Scientist: What surface does this antibody Fv cover on its target, probable small nuclear ribonucleoprotein G?

Colleague: Mostly strands, where hydrophobic side chains lie among polar and charged ones. Every structure and outcome here comes from prediction, with no binding measured.

Scientist: The target sequence is: MSKAHPPEVKKYMDKRMMLKLNGGRAVTGILRGFDPFMNVVLDDTVEECKDNTKNNIGMVVIRGNSIVMVEALDRV

The starting heavy and light chains are: VH: QVQLVQSGAEVKKPGASVKVSCKASGYDFALFFMHWVRQAPGQGLEWMGYILPIFNIIKYNEKFRGKATMTSDTSASTAYMELSSLRSDDTAVYYCARGANARQYFAYWGQGTTVTVSS VL: DIVMTQSPSTLSASVGDRVTITCKASQDLSSLLAWYQQKPGKAPKLLISDASTLQSGVPSRFSGSGSGTEFTLTISSLQPDDFATYFCQQYNSDPLTFGQGTKLEIK

Predicted structure:
Amino acid sequence: MSKAHPPEVKKYMDKRMMLKLNGGRAVTGILRGFDPFMNVVLDDTVEECKDNTKNNIGMVVIRGNSIVMVEALDRV
Amino acid sequence: QVQLVQSGAEVKKPGASVKVSCKASGYDFALFFMHWVRQAPGQGLEWMGYILPIFNIIKYNEKFRGKATMTSDTSASTAYMELSSLRSDDTAVYYCARGANARQYFAYWGQGTTVTVSS
Amino acid sequence: DIVMTQSPSTLSASVGDRVTITCKASQDLSSLLAWYQQKPGKAPKLLISDASTLQSGVPSRFSGSGSGTEFTLTISSLQPDDFATYFCQQYNSDPLTFGQGTKLEIK
């Protein structure tokens, strides 16, 4: 099992969520998959960099060990 | 160190198929996008699509939908691309290339596989 | 699809020259653009990511600049090893697309 809690994430499948990452970075995107280690796939992803620059980065993998916090942006 | 080693050159007749392999080492194969890029003789680079092995997420460039089939074998750390119904204009060098987790530029490339289609 | 247009298509230059290659995108990329060098019979080599980030092991005479729709690759003092074809590539949206290439030839 990853340090993340997969059952807490499962309810957000196909919902927009925000992941706060190491180093003060954040991404928002639509959850398309996750594994027991909280590696996740986001779609339509926007990256917010530390300098507040926003990048559209499409479909991405976020490593579970980089995730500090998970926040839903859509109602579940 | 990251390495991508592709299968050898192929000579095929029109109508045949070919399956190109790309064996990866030096990183966690399942967690990175593997892309395929082609280069016809004397031409530029064309992106063909990607596979993300951990979830078997595959996206094709629409130009190659129905021509290319991408698969992977995570236990062998190997990506495959099969080209079907080969025509002479499928003659090209085919590269595998690894994307980053969040950015799809290619720091690592296979050596290329030349596919020649001639009658 | 985002069209990437490079200029010039062919550039003749001498060792020691300063050269500039331009890449123009049909849509705003922010800074999501990479530059590659390719020599005959070889795979492309990544030079620059995110418009301006020089990759490890790439000589400092290479630099990139630009954002949005117009980007440049600059070689400050051309060396014999730099005669090659150069490609830009956008990764802002699928499908990923490359410029048509710029062949840098010895004058």
């Amino acid at each position: 099992m990853s340090k993340a809690h997969p059952p807490e994430v499962k309810k957000y499948m196909d919902k927009r969520m925000m992941l706060k990452l190491n180093g003060g970075r954040a991404v928002t995107g639509i959850l398309r998959g996750f594994d027991p280690f909280m590696n996740v796939v986001l779609d339509d992803t926007v990256e917010e960099c530390k300098d507040n620059t926003k990048n559209n980065i499409g479909m991405v993998v976020i490593r579970g060990n980089s995730i500090v916090m998970v926040e839903a942006l859509d109602r579940v | 160190q990251v390495q991508l080693v592709q299968s050898g050159a192929e000579v095929k007749k029109p109508g045949a198929s070919v399956k190109v392999s790309c064996k990866a080492s030096g990183y966690d194969f399942a967690l990175f996008f593997m892309h395929w890029v082609r280069q016809a003789p004397g031409q530029g680079l064309e992106w063909m699509g990607y596979i993300l092995p951990i979830f078997n997420i595959i996206k094709y460039n629409e130009k190659f939908r129905g021509k290319a089939t991408m698969t992977s074998d995570t236990s062998a750390s190997t990506a495959y691309m099969e080209l079907s119904s080969l025509r002479s204009d499928d003659t090209a060098v085919y590269y595998c290339a690894r994307g980053a987790n969040a950015r799809q530029y290619f720091a690592y490339w296979g050596q290329g596989t030349t596919v020649t289609v001639s009658s | 699809d985002i069209v990437m247009t490079q200029s010039p298509s062919t550039l003749s230059a001498s060792v020691g020259d300063r050269v500039t290659i331009t890449c123009k995108a049909s849509q705003d990329l922010s800074s999501l653009l990479a530059w590659y060098q390719q020599k005959p019979g070889k795979a492309p080599k990544l030079l620059i990511s995110d418009a301006s980030t020089l990759q490890s092991g790439v000589p400092s005479r290479f630099s990139g600049s630009g954002s949005g729709t117009e980007f440049t690759l600059t070689i400050s003092s051309l060396q014999p090893d730099d005669f090659a074809t150069y490609f830009c590539q956008q990764y802002n949206s699928d499908p990923l697309t490359f410029g048509q290439g710029t062949k840098l030839e010895i004058k």

Numbering runs sequentially along each chain, and I call antibody residues heavy or light. What does heavy I54V do?

Colleague: Heavy I54, in CDR-H2, rests against target D35. The swap is predicted to impair binding. No reliable bound structure emerges, so blaming the missing methyl group is only a guess.

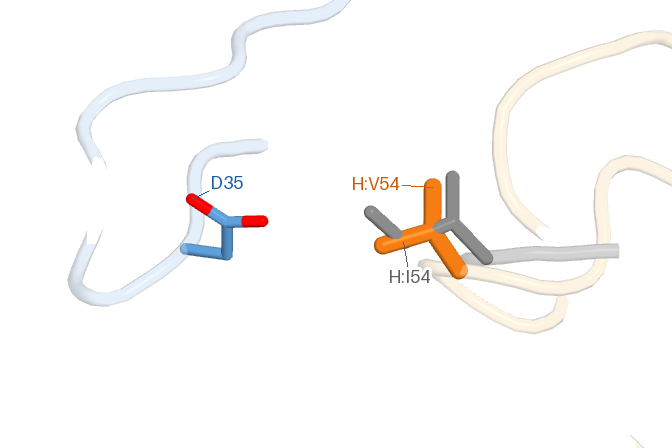
Heavy I54V beside target D35, with the old side chain gray, the new one orange and target residues blue. Dashes in these pictures mark polar contacts in a single prediction; the text goes by what most predictions agree on, which may be fewer bonds.

Scientist: And heavy A102S, in CDR-H3?

Colleague: The alanine lies against target V60. The predicted effect is negative. The mutant's placement is uncertain, but a hydroxyl may suit this hydrophobic spot poorly.

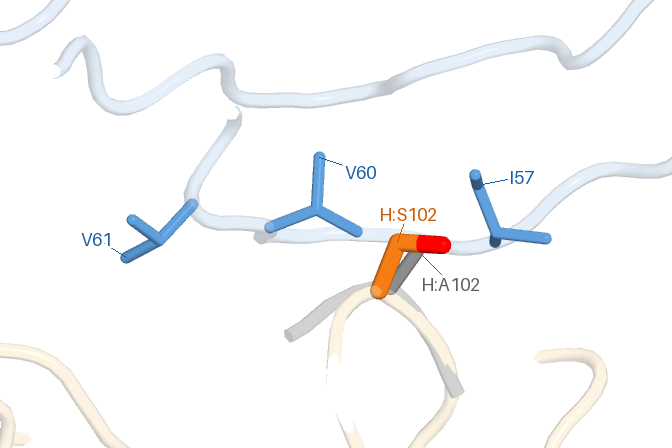
Heavy A102S with target I57, V60 and V61.

Scientist: What about its neighbor, heavy N101E?

Colleague: The asparagine contacts target V61 and R63, with a hydrogen bond between its backbone and that of V61. This swap is predicted to improve binding and becomes the running best. Glutamate only grazes target V61, R63 and S66. Heavy Q104 gains a hydrogen bond to the target M59 backbone, while heavy A102 loosens from target V60. The loop may settle differently; no salt bridge to target R63 appears.

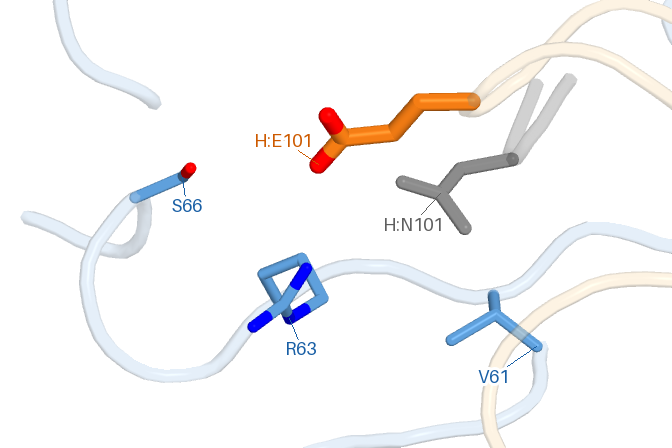
Heavy N101E with target V61, R63 and S66.

Scientist: How does heavy L52Y fare?

Colleague: This CDR-H2 leucine sits against target V41 and V61. The predicted effect is strongly negative. There is no dependable model of the complex, though tyrosine may be too bulky here.

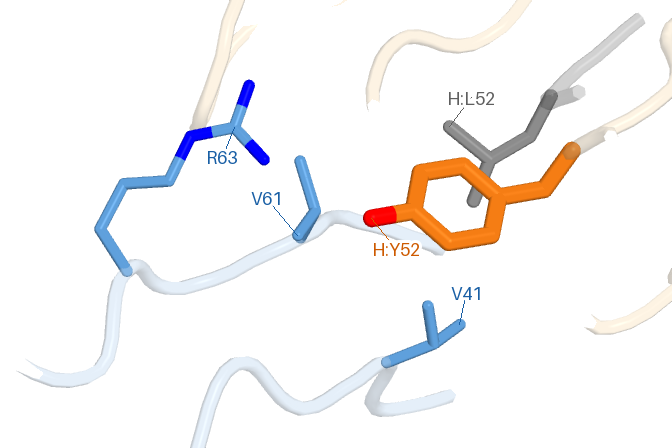
Heavy L52Y with target V41, V61 and R63.

Scientist: And heavy F33Y, in CDR-H1?

Colleague: The ring covers target M59 and V60. Tyrosine is predicted to impair binding sharply. Its contacts are unresolved, but burying a hydroxyl among hydrophobic groups could be costly.

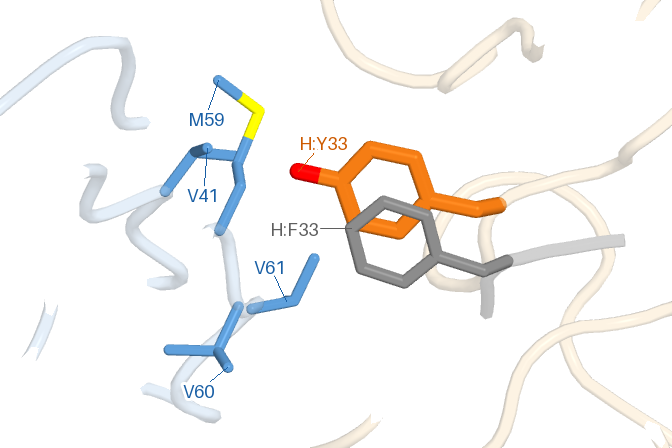
Heavy F33Y with target V41, M59, V60 and V61.

Scientist: What happens with heavy F32Y/I57L?

Colleague: Heavy F32 brushes target R63, while heavy I57, in CDR-H2, meets target V41 and M59. Together the swaps have a large negative predicted effect. No trustworthy structure results, and this mutant cannot separate their contributions.

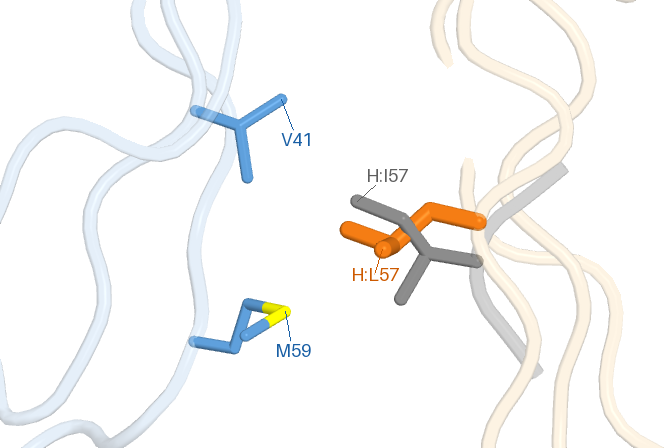
Heavy I57L with target V41 and M59.

Scientist: And heavy Q104N/light L32Q?

Colleague: Heavy Q104 hydrogen-bonds to the target M59 backbone, and light L32, in CDR-L1, leans on target N55. The pair is predicted to impair binding. Heavy N104 holds no lasting contact, while light Q32 bonds to the target N56 backbone. Asparagine may be too short, though either swap could be responsible.

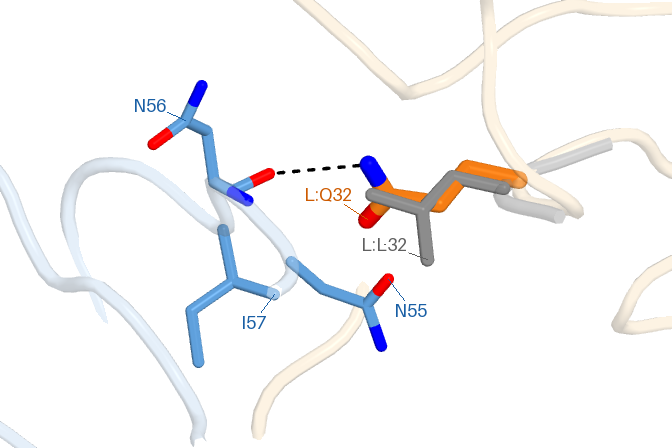
Light L32Q with target N55, N56 and I57.

Scientist: What does heavy A102M do?

Colleague: In the running best, the alanine only skims target I57, V60 and V61. Methionine is predicted to improve binding greatly and is carried forward. It reaches target L21 and I62, so a long, flexible, nonpolar side chain probably fills space that alanine and serine cannot.

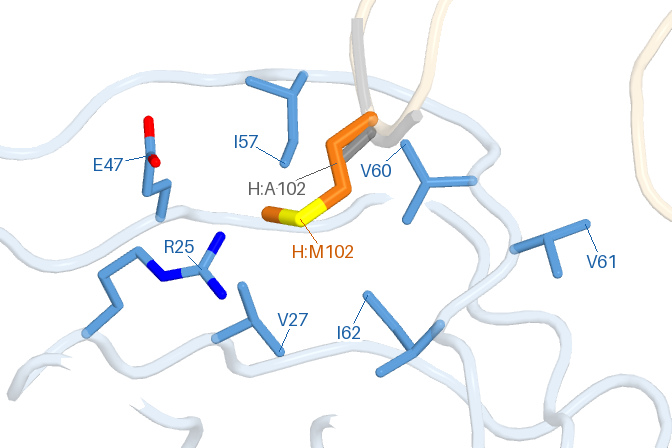
Heavy A102M with target R25, V27, E47, I57, V60, V61 and I62.

Scientist: How about light N92S, in CDR-L3?

Colleague: The asparagine just brushes target N56. Predicted binding is essentially unchanged, so the running best stands. Serine makes the same faint contact, which probably contributes little.

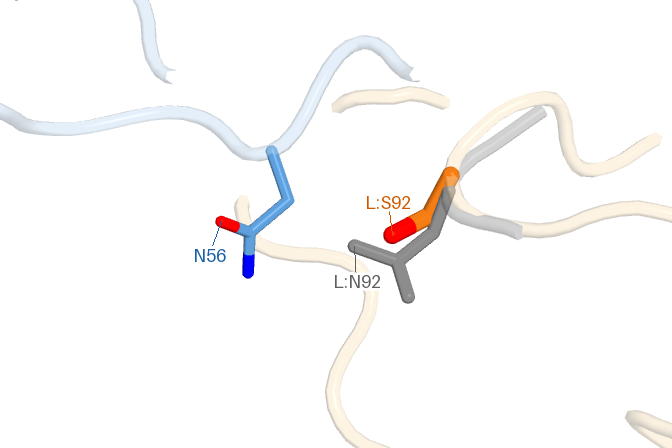
Light N92S with target N56.

Scientist: And heavy F32Y alone?

Colleague: The phenylalanine grazes target R63. The predicted effect is neutral, and the swap is not kept. Tyrosine grazes it too. That points toward heavy I57L as the trouble in the earlier pair, although the background has since changed.

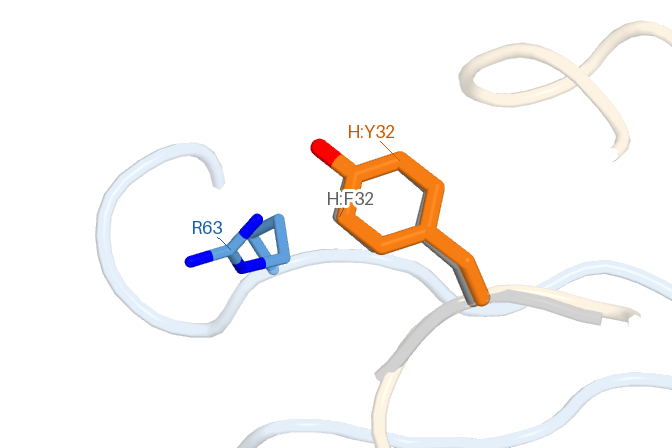
Heavy F32Y with target R63.

Scientist: What about heavy L31N?

Colleague: This CDR-H1 leucine nestles against target N39 and R63. Here the predicted effect is negative. Asparagine only skims those two and target V61, suggesting that nonpolar bulk fits better even beside polar residues.

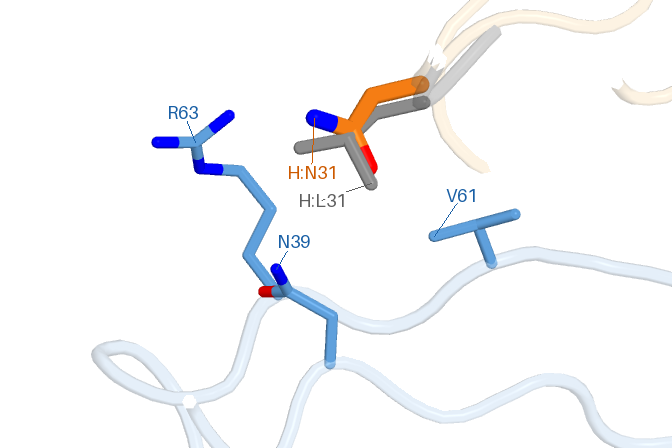
Heavy L31N with target N39, V61 and R63.

Scientist: And light N92I?

Colleague: The asparagine still has only its glancing contact with target N56. Predicted binding stays about level, leaving the running best in place. Isoleucine is just as marginal there, so its hydrophobic surface apparently finds little use.

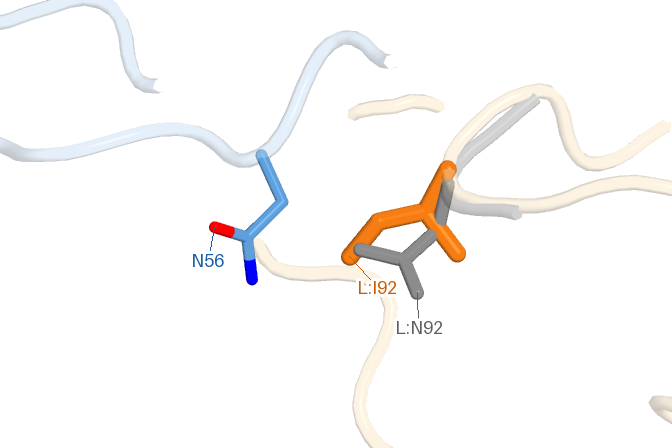
Light N92I with target N56.

Scientist: How does heavy I54L/Q104R fare?

Colleague: Heavy I54 rests on target D35, and heavy Q104 bonds to the target M59 backbone. The predicted effect is positive, making this the running best. Heavy L54 only brushes target D35, N39 and V41, while heavy R104 hydrogen-bonds to the target N56 backbone and lies along target I57. Light N92 also gains a hydrogen bond to target N56, though packing is lost between heavy L52 and target V41, and between heavy I57 and target M59. Arginine's reach may explain the gain, but neither swap is isolated.

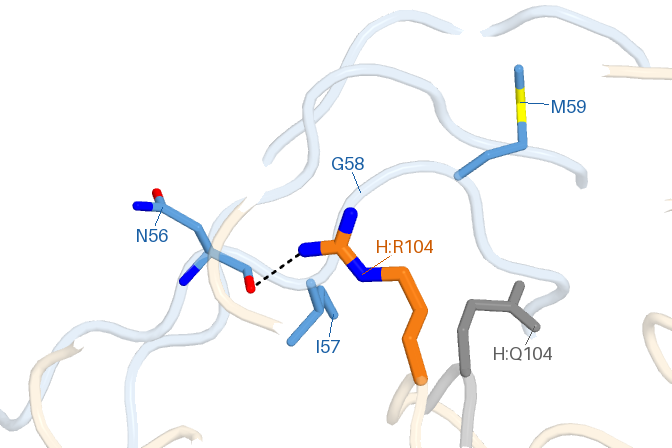
Heavy Q104R with target N56, I57, G58 and M59.

Scientist: What about light N92W?

Colleague: The asparagine now has that hydrogen bond to target N56. No appreciable change in binding is predicted, and asparagine stays. Tryptophan lies against target N55 and N56, with a backbone hydrogen bond to the latter, and heavy L52 regains target V41. The new contacts may merely compensate for the old one.

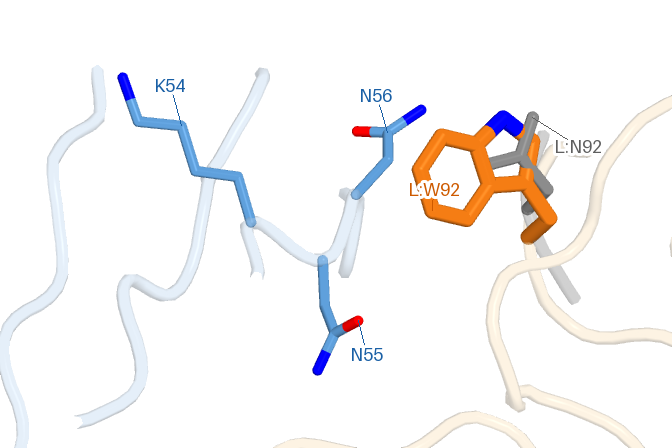
Light N92W with target K54, N55 and N56.

Scientist: And heavy F32S/light L32D?

Colleague: Heavy F32 skims target R63, and light L32 covers target N55 and N56. This mutant is predicted to impair binding severely. Neither new residue keeps a stable contact. Heavy R104 and light N92 lose their bonds to target N56, and the arginine leaves target I57, although heavy I57 and M102 pick up target M59 and V60, respectively. Aspartate may disrupt the patch around target N56, or serine may leave CDR-H1 less supported.

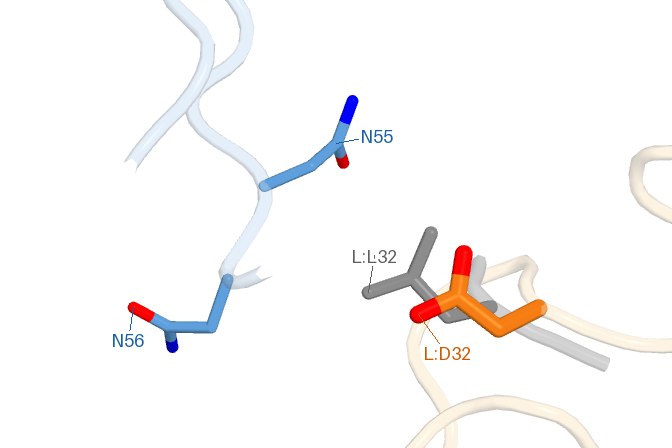
Light L32D with target N55 and N56.

Scientist: What does heavy R103N do?

Colleague: This CDR-H3 arginine forms a salt bridge with target E47. The predicted effect is strongly negative. Asparagine merely grazes target I57, and heavy R104 loses its hold on target N56 and I57, while heavy I57 regains target M59. The charge pair probably anchors the loop.

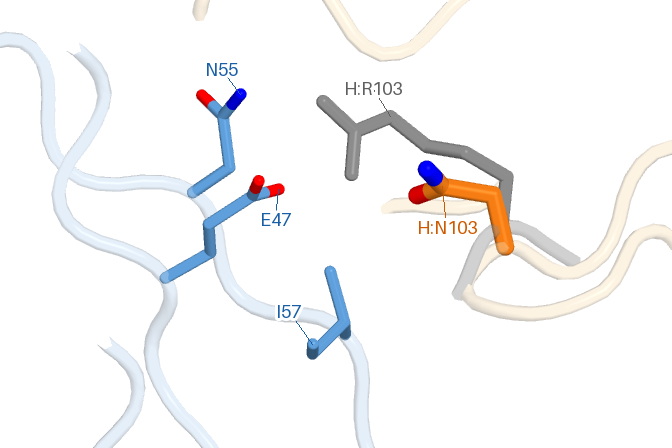
Heavy R103N with target E47, N55 and I57.

Scientist: And heavy R104L?

Colleague: The arginine bonds to the target N56 backbone and lies along target I57. Leucine is predicted to impair binding. It only brushes target I57 and M59; heavy M102 also loses target I57, and light N92 its bond to target N56. Length and a hydrogen-bonding tip both seem useful here.

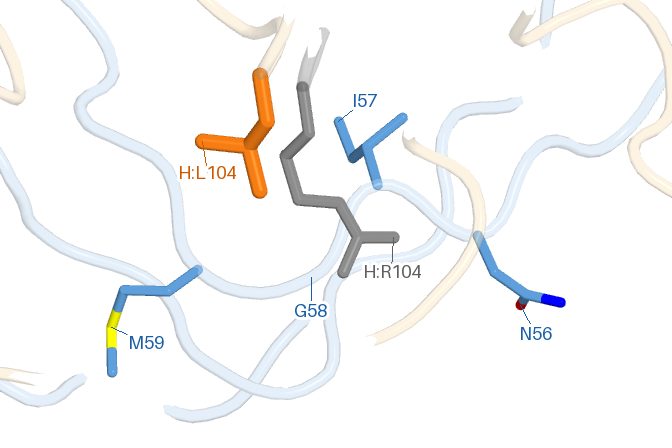
Heavy R104L with target N56, I57, G58 and M59.

Scientist: Which design ranks highest overall?

Colleague: The one carrying heavy I54L/N101E/A102M/Q104R, predicted to bind far better than the start, with a confidently modelled interface. Its sequence is: VH: QVQLVQSGAEVKKPGASVKVSCKASGYDFALFFMHWVRQAPGQGLEWMGYILPLFNIIKYNEKFRGKATMTSDTSASTAYMELSSLRSDDTAVYYCARGAEMRRYFAYWGQGTTVTVSS VL: DIVMTQSPSTLSASVGDRVTITCKASQDLSSLLAWYQQKPGKAPKLLISDASTLQSGVPSRFSGSGSGTEFTLTISSLQPDDFATYFCQQYNSDPLTFGQGTKLEIK

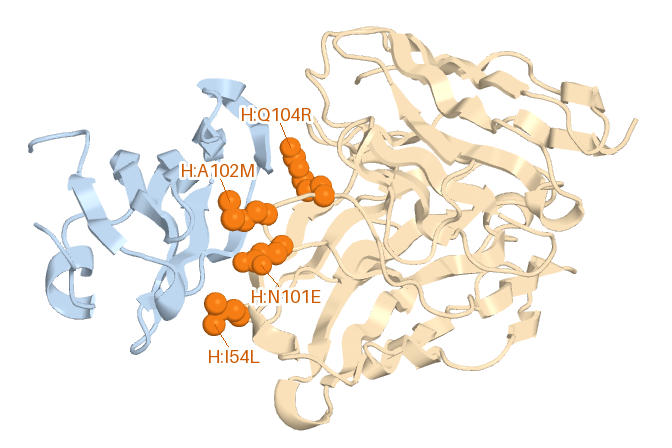
The final complex, with the target pale blue, the binder pale orange and side chains that differ from the start as orange spheres.

Scientist: So what does this target want from a binder?

Colleague: In CDR-H3, the predictions favor a long hydrophobic side chain at heavy 102 reaching target L21 and I62, arginine at heavy 103 pairing with target E47, and a long hydrogen-bond donor at heavy 104 reaching the target backbone. They also prefer glutamate to asparagine at heavy 101, for less obvious reasons.

Around that loop, they favor nonpolar packing: heavy L31 on target N39 and R63, heavy F33 on target M59 and V60, and heavy L52 on target V61. Heavy F55 covers target G33 to D35 and V41, but is never varied. Heavy I57 and light L32 look worth keeping, though the evidence comes from paired swaps, while light 92 tolerates quite different side chains.

They argue against tyrosine at heavy 33 or 52, asparagine at heavy 31, valine at heavy 54, serine at heavy 102, and giving up the salt bridge to target E47.